The target was a DUF1844 domain-containing protein from the Terrabacteria group, and the sequence used may represent one domain of it. Its binding site was a surface of helices and adjoining loops, and the binder was a helical minibinder of 91 residues.

Target sequence: MNQNDYFELLVYMITSAAGLEGEPRIYGPLRMIEASQRLCRLILSEDPENQNLKELIELIENGKGKTMSDEKAFYQMLQDAAAKLVDCI

Starting binder sequence: LERARRLLNRIIDLIDELSSKADAGTLTKEEARRLVEAIQRLMKEFNGELRSEEEFFRFQREFLRENGGDPNDPFFVDNLHKKIARAVAKV

The predicted pose of the binder on its target:
Amino acid sequence: MNQNDYFELLVYMITSAAGLEGEPRIYGPLRMIEASQRLCRLILSEDPENQNLKELIELIENGKGKTMSDEKAFYQMLQDAAAKLVDCI
Amino acid sequence: LERARRLLNRIIDLIDELSSKADAGTLTKEEARRLVEAIQRLMKEFNGELRSEEEFFRFQREFLRENGGDPNDPFFVDNLHKKIARAVAKV
Repeated sequence: MNQNDYFELLVYMITSAAGLEGEPRIYGPLRMIEASQRLCRLILSEDPENQNLKELIELIENGKGKTMSDEKAFYQMLQDAAAKLVDCI
Repeated sequence: LERARRLLNRIIDLIDELSSKADAGTLTKEEARRLVEAIQRLMKEFNGELRSEEEFFRFQREFLRENGGDPNDPFFVDNLHKKIARAVAKV
């Protein structure tokens, strides 16, 4: 377990929360799904056989960049990720 | 919008200083705290300069275009936070 990776995620989340008020509203969900994806990778490092987490990471990766180009697809990805989460626990 | 540009450039400079010292192994906890506090103060001022989401996206497109970036990059601000986090985690 690499505590620096968890600490890095913690700092990212706190500084994001402090800054999001002044950013466009869609950046809130974007920041949260980025943080979630990073956490998935950390959990996967401790449980490397969890194929559902690998699938969740890929789902997020494919959709997160569409924030500006296809907002509907971005929000659909968020719904799909939430539904997929049940399979990962 | 000229003040917003100056603020953002200053924020980037401070993040670059934080990152450079972290990479070199010379960043102390006290120095990291001071730099992060300054960066957060400047980010608050910067956010106060842009009055709407439309104004924010117009400013960002112009800024990124002028600096060789993708004007539609949704990760520009996100990457600033990632750089801060990566640097602080090295302390």

The target's helices presented Val11, Tyr12, Thr15 and Tyr27 alongside the charged Glu8, Arg31 and Glu34, while its loops supplied Pro24, Gly65 and Met68. The binder met this surface mainly with helix 3, helix 4 and the loop between them. All structures and changes in binding were computed, and none was checked by experiment. Each trial was built on and compared with the best design so far, called the reference.

Trial 1 made the substitution H81Y in binder helix 4, where His81 lay against target Tyr12 and Thr15 and hydrogen-bonded to the latter. The variant was a keeper, predicted to bind far better, and became the reference. Tyr81 still touched both residues, reached target Ser16 and Arg31, and exchanged the old hydrogen bond for one to target Glu23. Elsewhere, binder Pro74 lost contact with target Thr67. The larger ring probably filled this part of the site more completely.

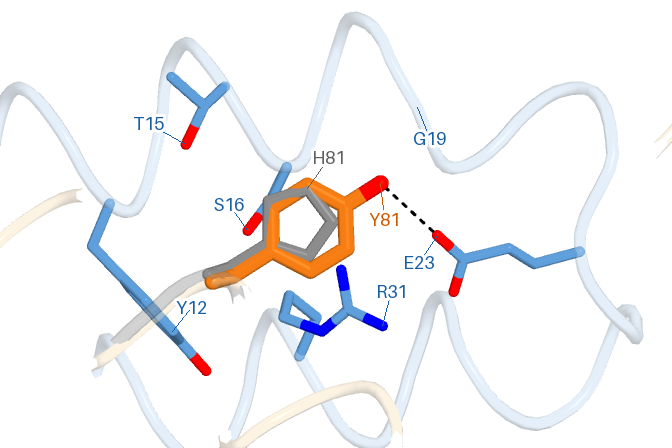
H81Y is shown with the old side chain in gray, the new one in orange, and target Tyr12, Thr15, Ser16, Glu23 and Arg31 in blue. Each close-up shows one of several predicted models, with close polar atoms joined by dashes; the description keeps to bonds found in a majority of the models.

Trial 2 tested R86K in helix 4, where Arg86 rested against target Glu8. The variant was predicted to match the reference as a binder and was not adopted. Lys86 kept both the contact and the positive charge, which may explain the tie.

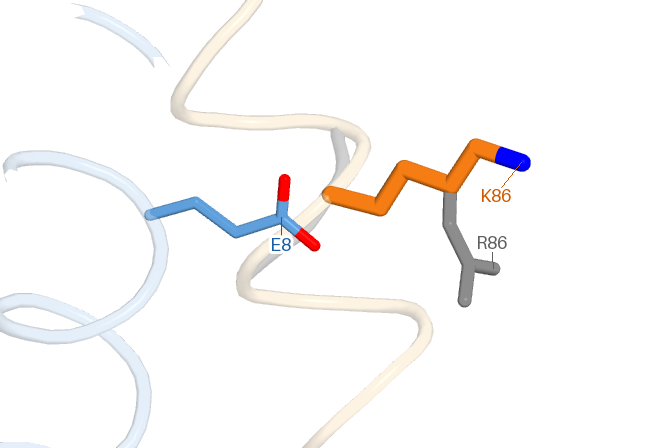
R86K is shown beside target Glu8.

Trial 3 introduced T26S in a binder loop, where Thr26 had no lasting contact with the target. The predicted affinity held steady, and the reference stayed. Ser26 made no lasting contact either, consistent with a conservative change away from the interface.

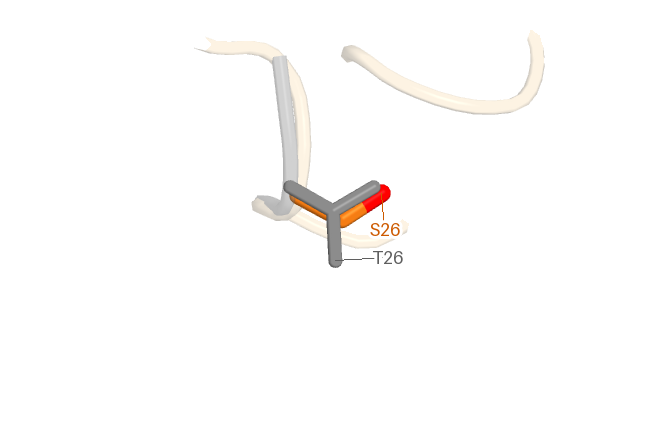
T26S is shown with no target residue near enough to draw.

Trial 4 combined P74I and A85I. The binder's loop residue Pro74 touched target Gly65, and Ala85 in helix 4 sat against target Glu8, Val11 and Tyr12. With both installed, the binder was predicted to be far inferior, and the pair was dropped. The variant could not be placed reliably on the target, so its contacts were unknown. Branched isoleucine may have crowded the space that alanine occupied, but either substitution could have been responsible.

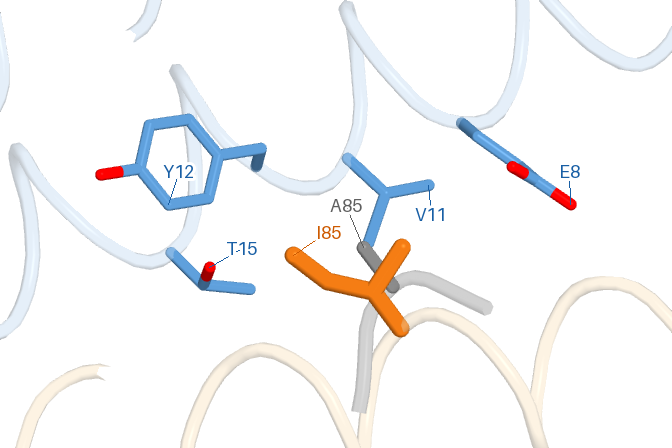
A85I is shown with target Glu8, Val11, Tyr12 and Thr15.

Trial 5 made P74L alone, again replacing the proline beside target Gly65. With leucine present, the binder's hold was expected to loosen, so proline was retained. Leu74 touched target Thr67 and Met68 as well as Gly65, and the contacts therefore did not explain the loss. Proline restricts the backbone, and its influence on the loop's shape may have mattered more than added surface.

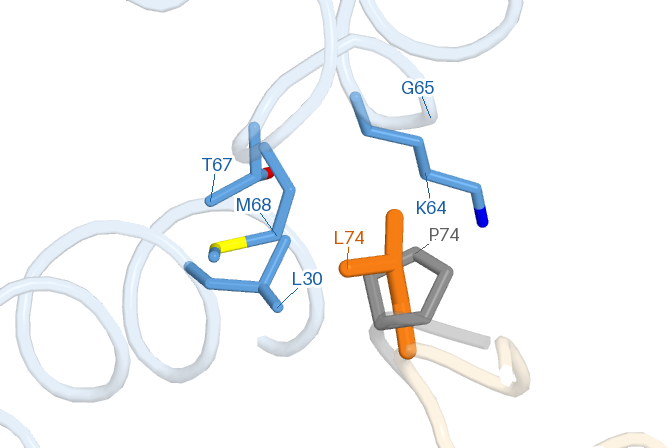
P74L is shown with target Gly65, Thr67 and Met68.

Trial 6 paired P74Y with Y81D. Pro74 adjoined target Gly65, while Tyr81 lay among target Tyr12, Thr15, Ser16 and Arg31 and bonded to Glu23. This variant was one to drop, with far worse predicted binding. No dependable model of the complex emerged. A short, charged aspartate would plausibly forfeit the ring's packing, although its effect could not be separated from the loss of proline.

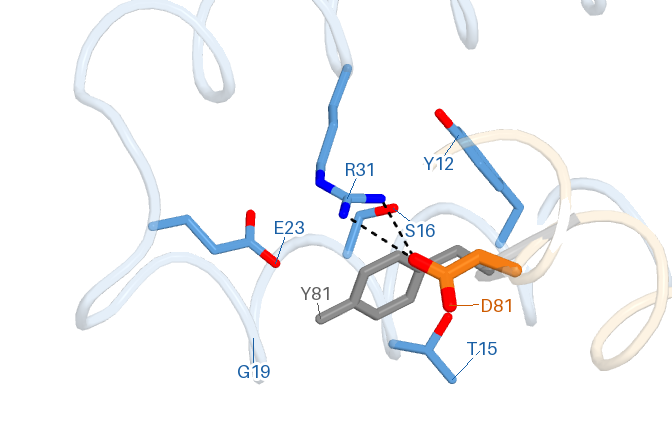
Y81D is shown with target Tyr12, Thr15, Ser16, Glu23 and Arg31.

Trial 7 made F56Y in helix 3, where Phe56 contacted target Pro24 and Tyr27. The variant was predicted to outperform the reference and took its place. Tyr56 touched only Pro24, while binder Tyr81 gained packing against target Glu23. These contacts offered no clear explanation, though the added hydroxyl may have suited a partly exposed position.

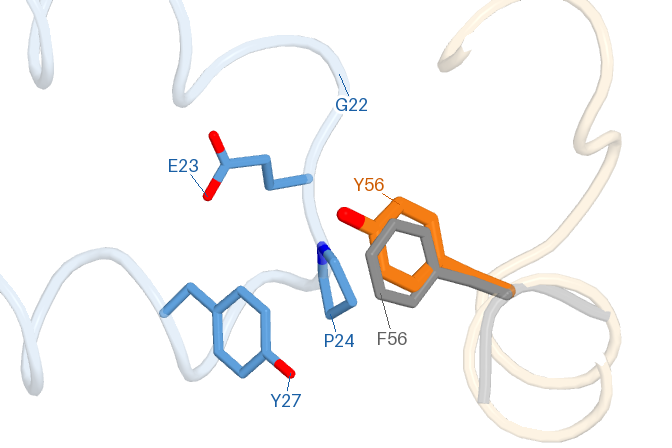
F56Y is shown with target Gly22, Glu23, Pro24 and Tyr27.

Trial 8 tested E53D in helix 3. Glu53 touched target Pro24 and held target Arg25 through a salt bridge and a hydrogen bond to its backbone. The computed affinity was essentially unchanged, and glutamate stayed. The shorter Asp53 preserved the packing and hydrogen bond but not the salt bridge, and another bridge, from binder Arg86 to target Glu8, also disappeared. Neither bridge seemed to contribute much.

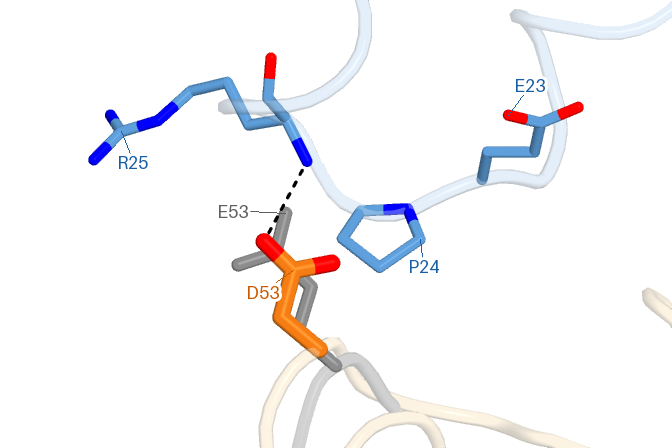
E53D is shown with target Glu23, Pro24 and Arg25.

Trial 9 combined Q40M in helix 2 with D78S in helix 4. Gln40 only grazed target Thr15 and Ala18. Asp78 touched and hydrogen-bonded to target Tyr12 and formed a salt bridge with target Arg31, but lay near the like charge of target Glu34. With both substitutions installed, the binder was predicted to be superior and became the reference.

Met40 settled against target Thr15 and Ala18, and Ser78 hydrogen-bonded to target Glu34. Binder Asn47 gained a bond to the backbone of target Gly19, binder Phe75 reached Glu34, and binder Lys82 came near target Lys64. Better nonpolar packing and relief of repulsion were both plausible causes, and the trial did not distinguish them. Binder Tyr81 lost its contacts with target Glu23, suggesting that its hydrogen bond was dispensable.

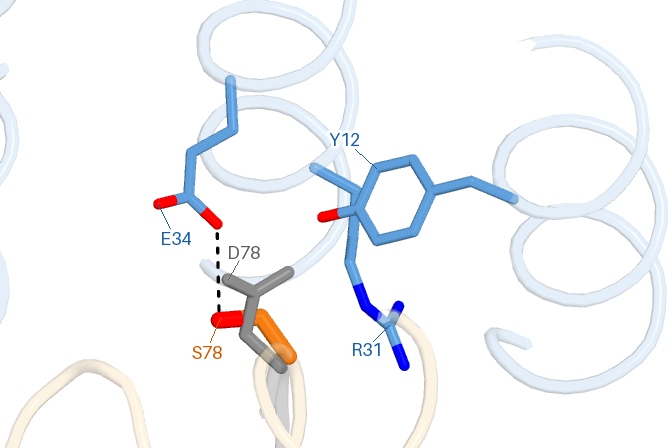
D78S is shown with target Tyr12, Arg31 and Glu34.

Trial 10 joined F75Y to A85K. The binder's loop residue Phe75 lay against target Glu34, Lys64 and Gly65, and Ala85 against target Glu8, Val11 and Tyr12. With the pair present, the modelled hold loosened greatly, and neither was kept. Both positions retained their neighbours, Tyr75 bonded to the backbone of target Gly65, and Lys85 formed a salt bridge with target Glu8, which binder Arg86 no longer touched. The added bonds did not account for the result. Fitting a long, charged side chain into alanine's place may have been costly, but the tyrosine could also have contributed.

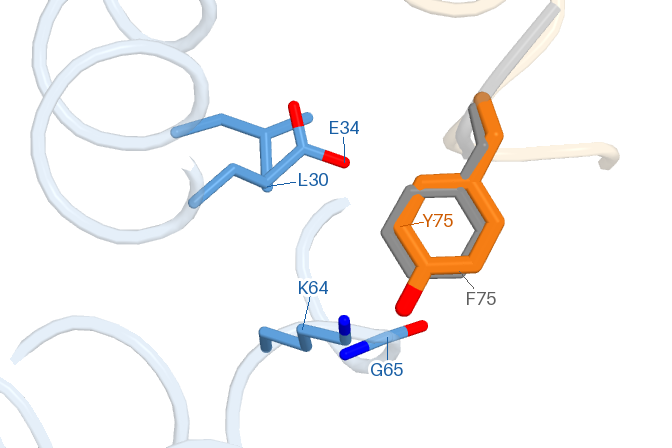
F75Y is shown with target Leu30, Glu34, Lys64 and Gly65.

Trial 11 made S78D and R86P, replacing the serine bonded to target Glu34 and the arginine beside target Glu8. The variant was a discard, predicted to bind far worse. Asp78 recovered its bonds to target Tyr12 and Arg31 but again faced the negative Glu34, while Pro86 still touched Glu8. Proline lacks the backbone hydrogen that a helix uses for bonding, so distortion of helix 4, renewed repulsion or both may have caused the loss.

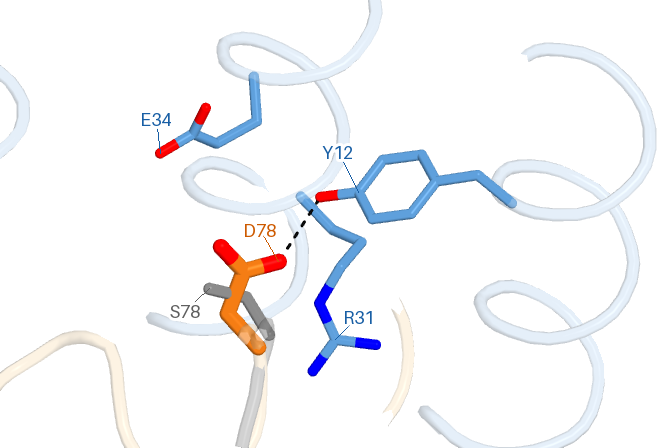
S78D is shown with target Tyr12, Arg31 and Glu34.

Trial 12 tested F75K, removing the ring that rested on target Glu34, Lys64 and Gly65. The reference was predicted to remain the better binder and was retained. Lys75 formed a salt bridge with target Glu61, but of the former neighbours it kept only the similarly charged Lys64. The new ion pair apparently did not repay the lost packing and added repulsion.

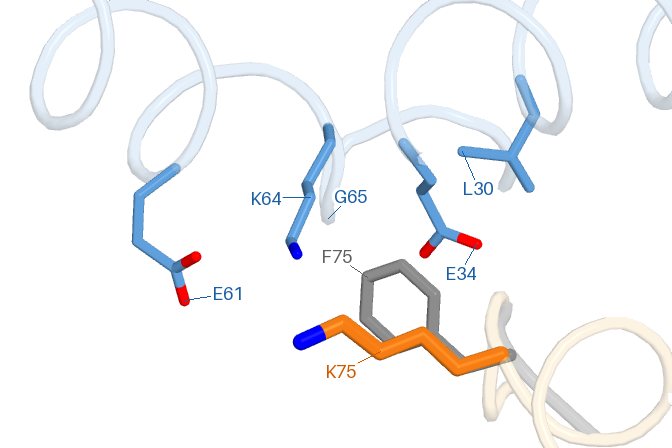
F75K is shown with target Glu34, Glu61, Lys64 and Gly65.

Trial 13 combined Y81M and K82Y in helix 4. Tyr81 contacted target Tyr12, Thr15, Ser16 and Arg31, while Lys82 touched target Tyr12 and paired with target Glu34, close to Lys64. The predicted affinity declined, and the pair was set aside. Met81 reached only Tyr12 and Thr15, while Tyr82 lay against target Glu8, Tyr12 and Arg38 and hydrogen-bonded to Glu8. Binder Asn47 lost its bond to target Gly19. Reduced packing at position 81 or the missing salt bridge could each have contributed.

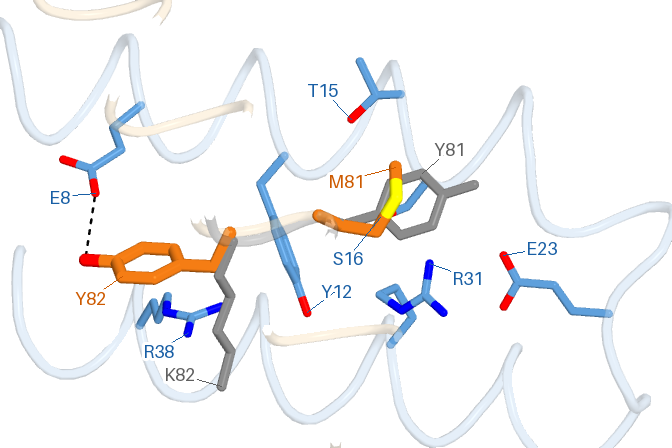
Y81M and K82Y are shown with target Glu8, Tyr12, Thr15, Ser16, Arg31 and Arg38.

Trial 14 made Y81K alone, replacing the ring among target Tyr12, Thr15, Ser16 and Arg31. With lysine installed, the binder was computed to be far inferior, so tyrosine stayed. Lys81 formed a salt bridge with target Glu23 but no longer touched Thr15. Binder Ser78 gained a bond to target Arg31, and binder Asn47 again lost its bond to target Gly19. A flexible chain carrying positive charge near Arg31 was probably a poor replacement for a broad, neutral ring.

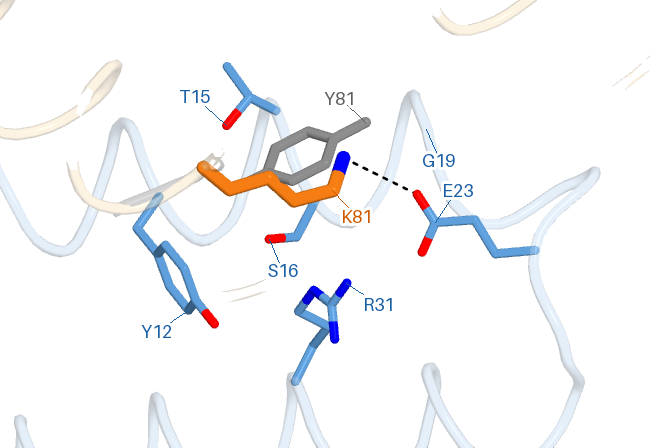
Y81K is shown with target Tyr12, Thr15, Ser16, Glu23 and Arg31.

Trial 15 applied R86K to the current reference, in which Arg86 still touched target Glu8. With lysine present, the binder's hold was expected to stay about the same, and arginine was retained. Lys86 made the same contact, suggesting that the two residues were interchangeable here.

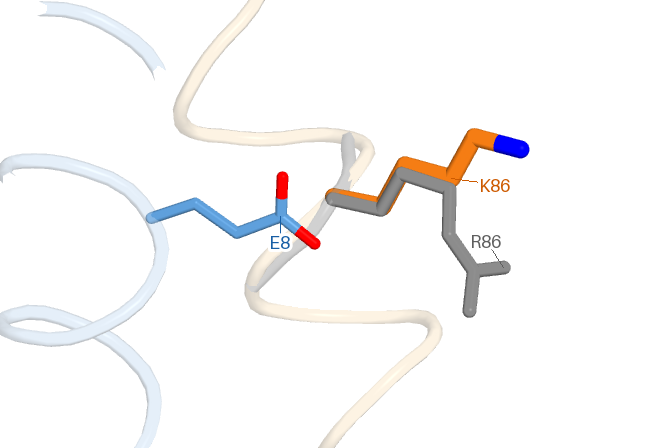
R86K is shown next to target Glu8.

Trial 16 tested R86L, removing the positive charge beside target Glu8. The variant brought neither gain nor loss in predicted binding, and the reference stood. Leu86 still touched Glu8, which implied that a helix-compatible residue sufficed even without a charge.

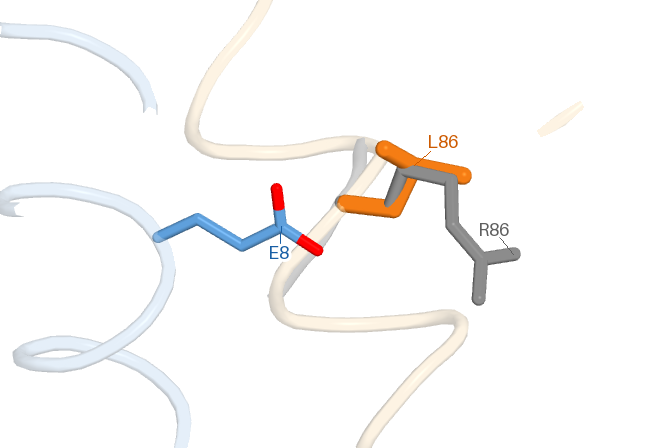
R86L is shown next to target Glu8.

Trial 17 made K90R near the end of helix 4, where Lys90 had no persistent target contact. The variant was predicted to equal the reference and was not adopted. Arg90 only brushed target Asn4, probably too lightly to matter.

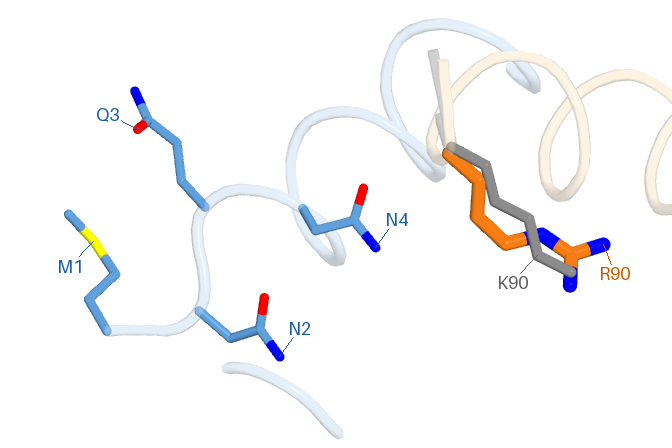
K90R is shown with target Met1, Asn2, Gln3 and Asn4.

The best design overall was that of trial 9, which carried Q40M, F56Y, D78S and H81Y. It was predicted to bind far better than the starting design, and its interface was modelled with confidence.

Final binder sequence: LERARRLLNRIIDLIDELSSKADAGTLTKEEARRLVEAIMRLMKEFNGELRSEEEYFRFQREFLRENGGDPNDPFFVSNLYKKIARAVAKV

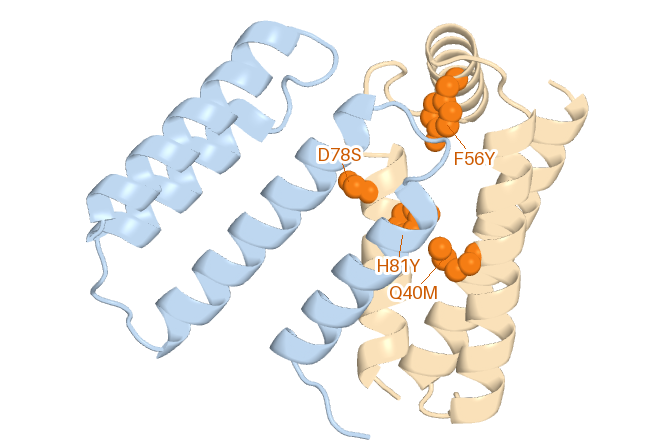
The final complex is shown with the target in pale blue, the binder in pale orange, and the side chains that differ from the start as orange spheres.

Against this target, the predictions most clearly favored a large, neutral aromatic residue at binder position 81, where tyrosine spanned target Tyr12, Thr15, Ser16 and Arg31. They also preferred tyrosine at position 56, beside target Pro24, and a binder loop with rigid Pro74 and aromatic Phe75 against target Gly65. Nonpolar Met40 near target Thr15 and Ala18 and small, neutral Ser78 near target Glu34 were favored as a pair. Binder Asn47, Phe57, Gln60, Val77, Val88 and Ala89 also formed part of the interface but were never varied.

The predictions supported keeping a small residue at binder position 85 and lysine at 82, and avoiding an acid at 78 or proline within helix 4, although all of that evidence came from paired substitutions. They tolerated either acid at position 53 and arginine, lysine or leucine at 86. They disfavored exchanging the rings at 75 and 81 for lysine, even where a salt bridge resulted. On this surface, well-fitted side chains appeared to count for more than additional ion pairs.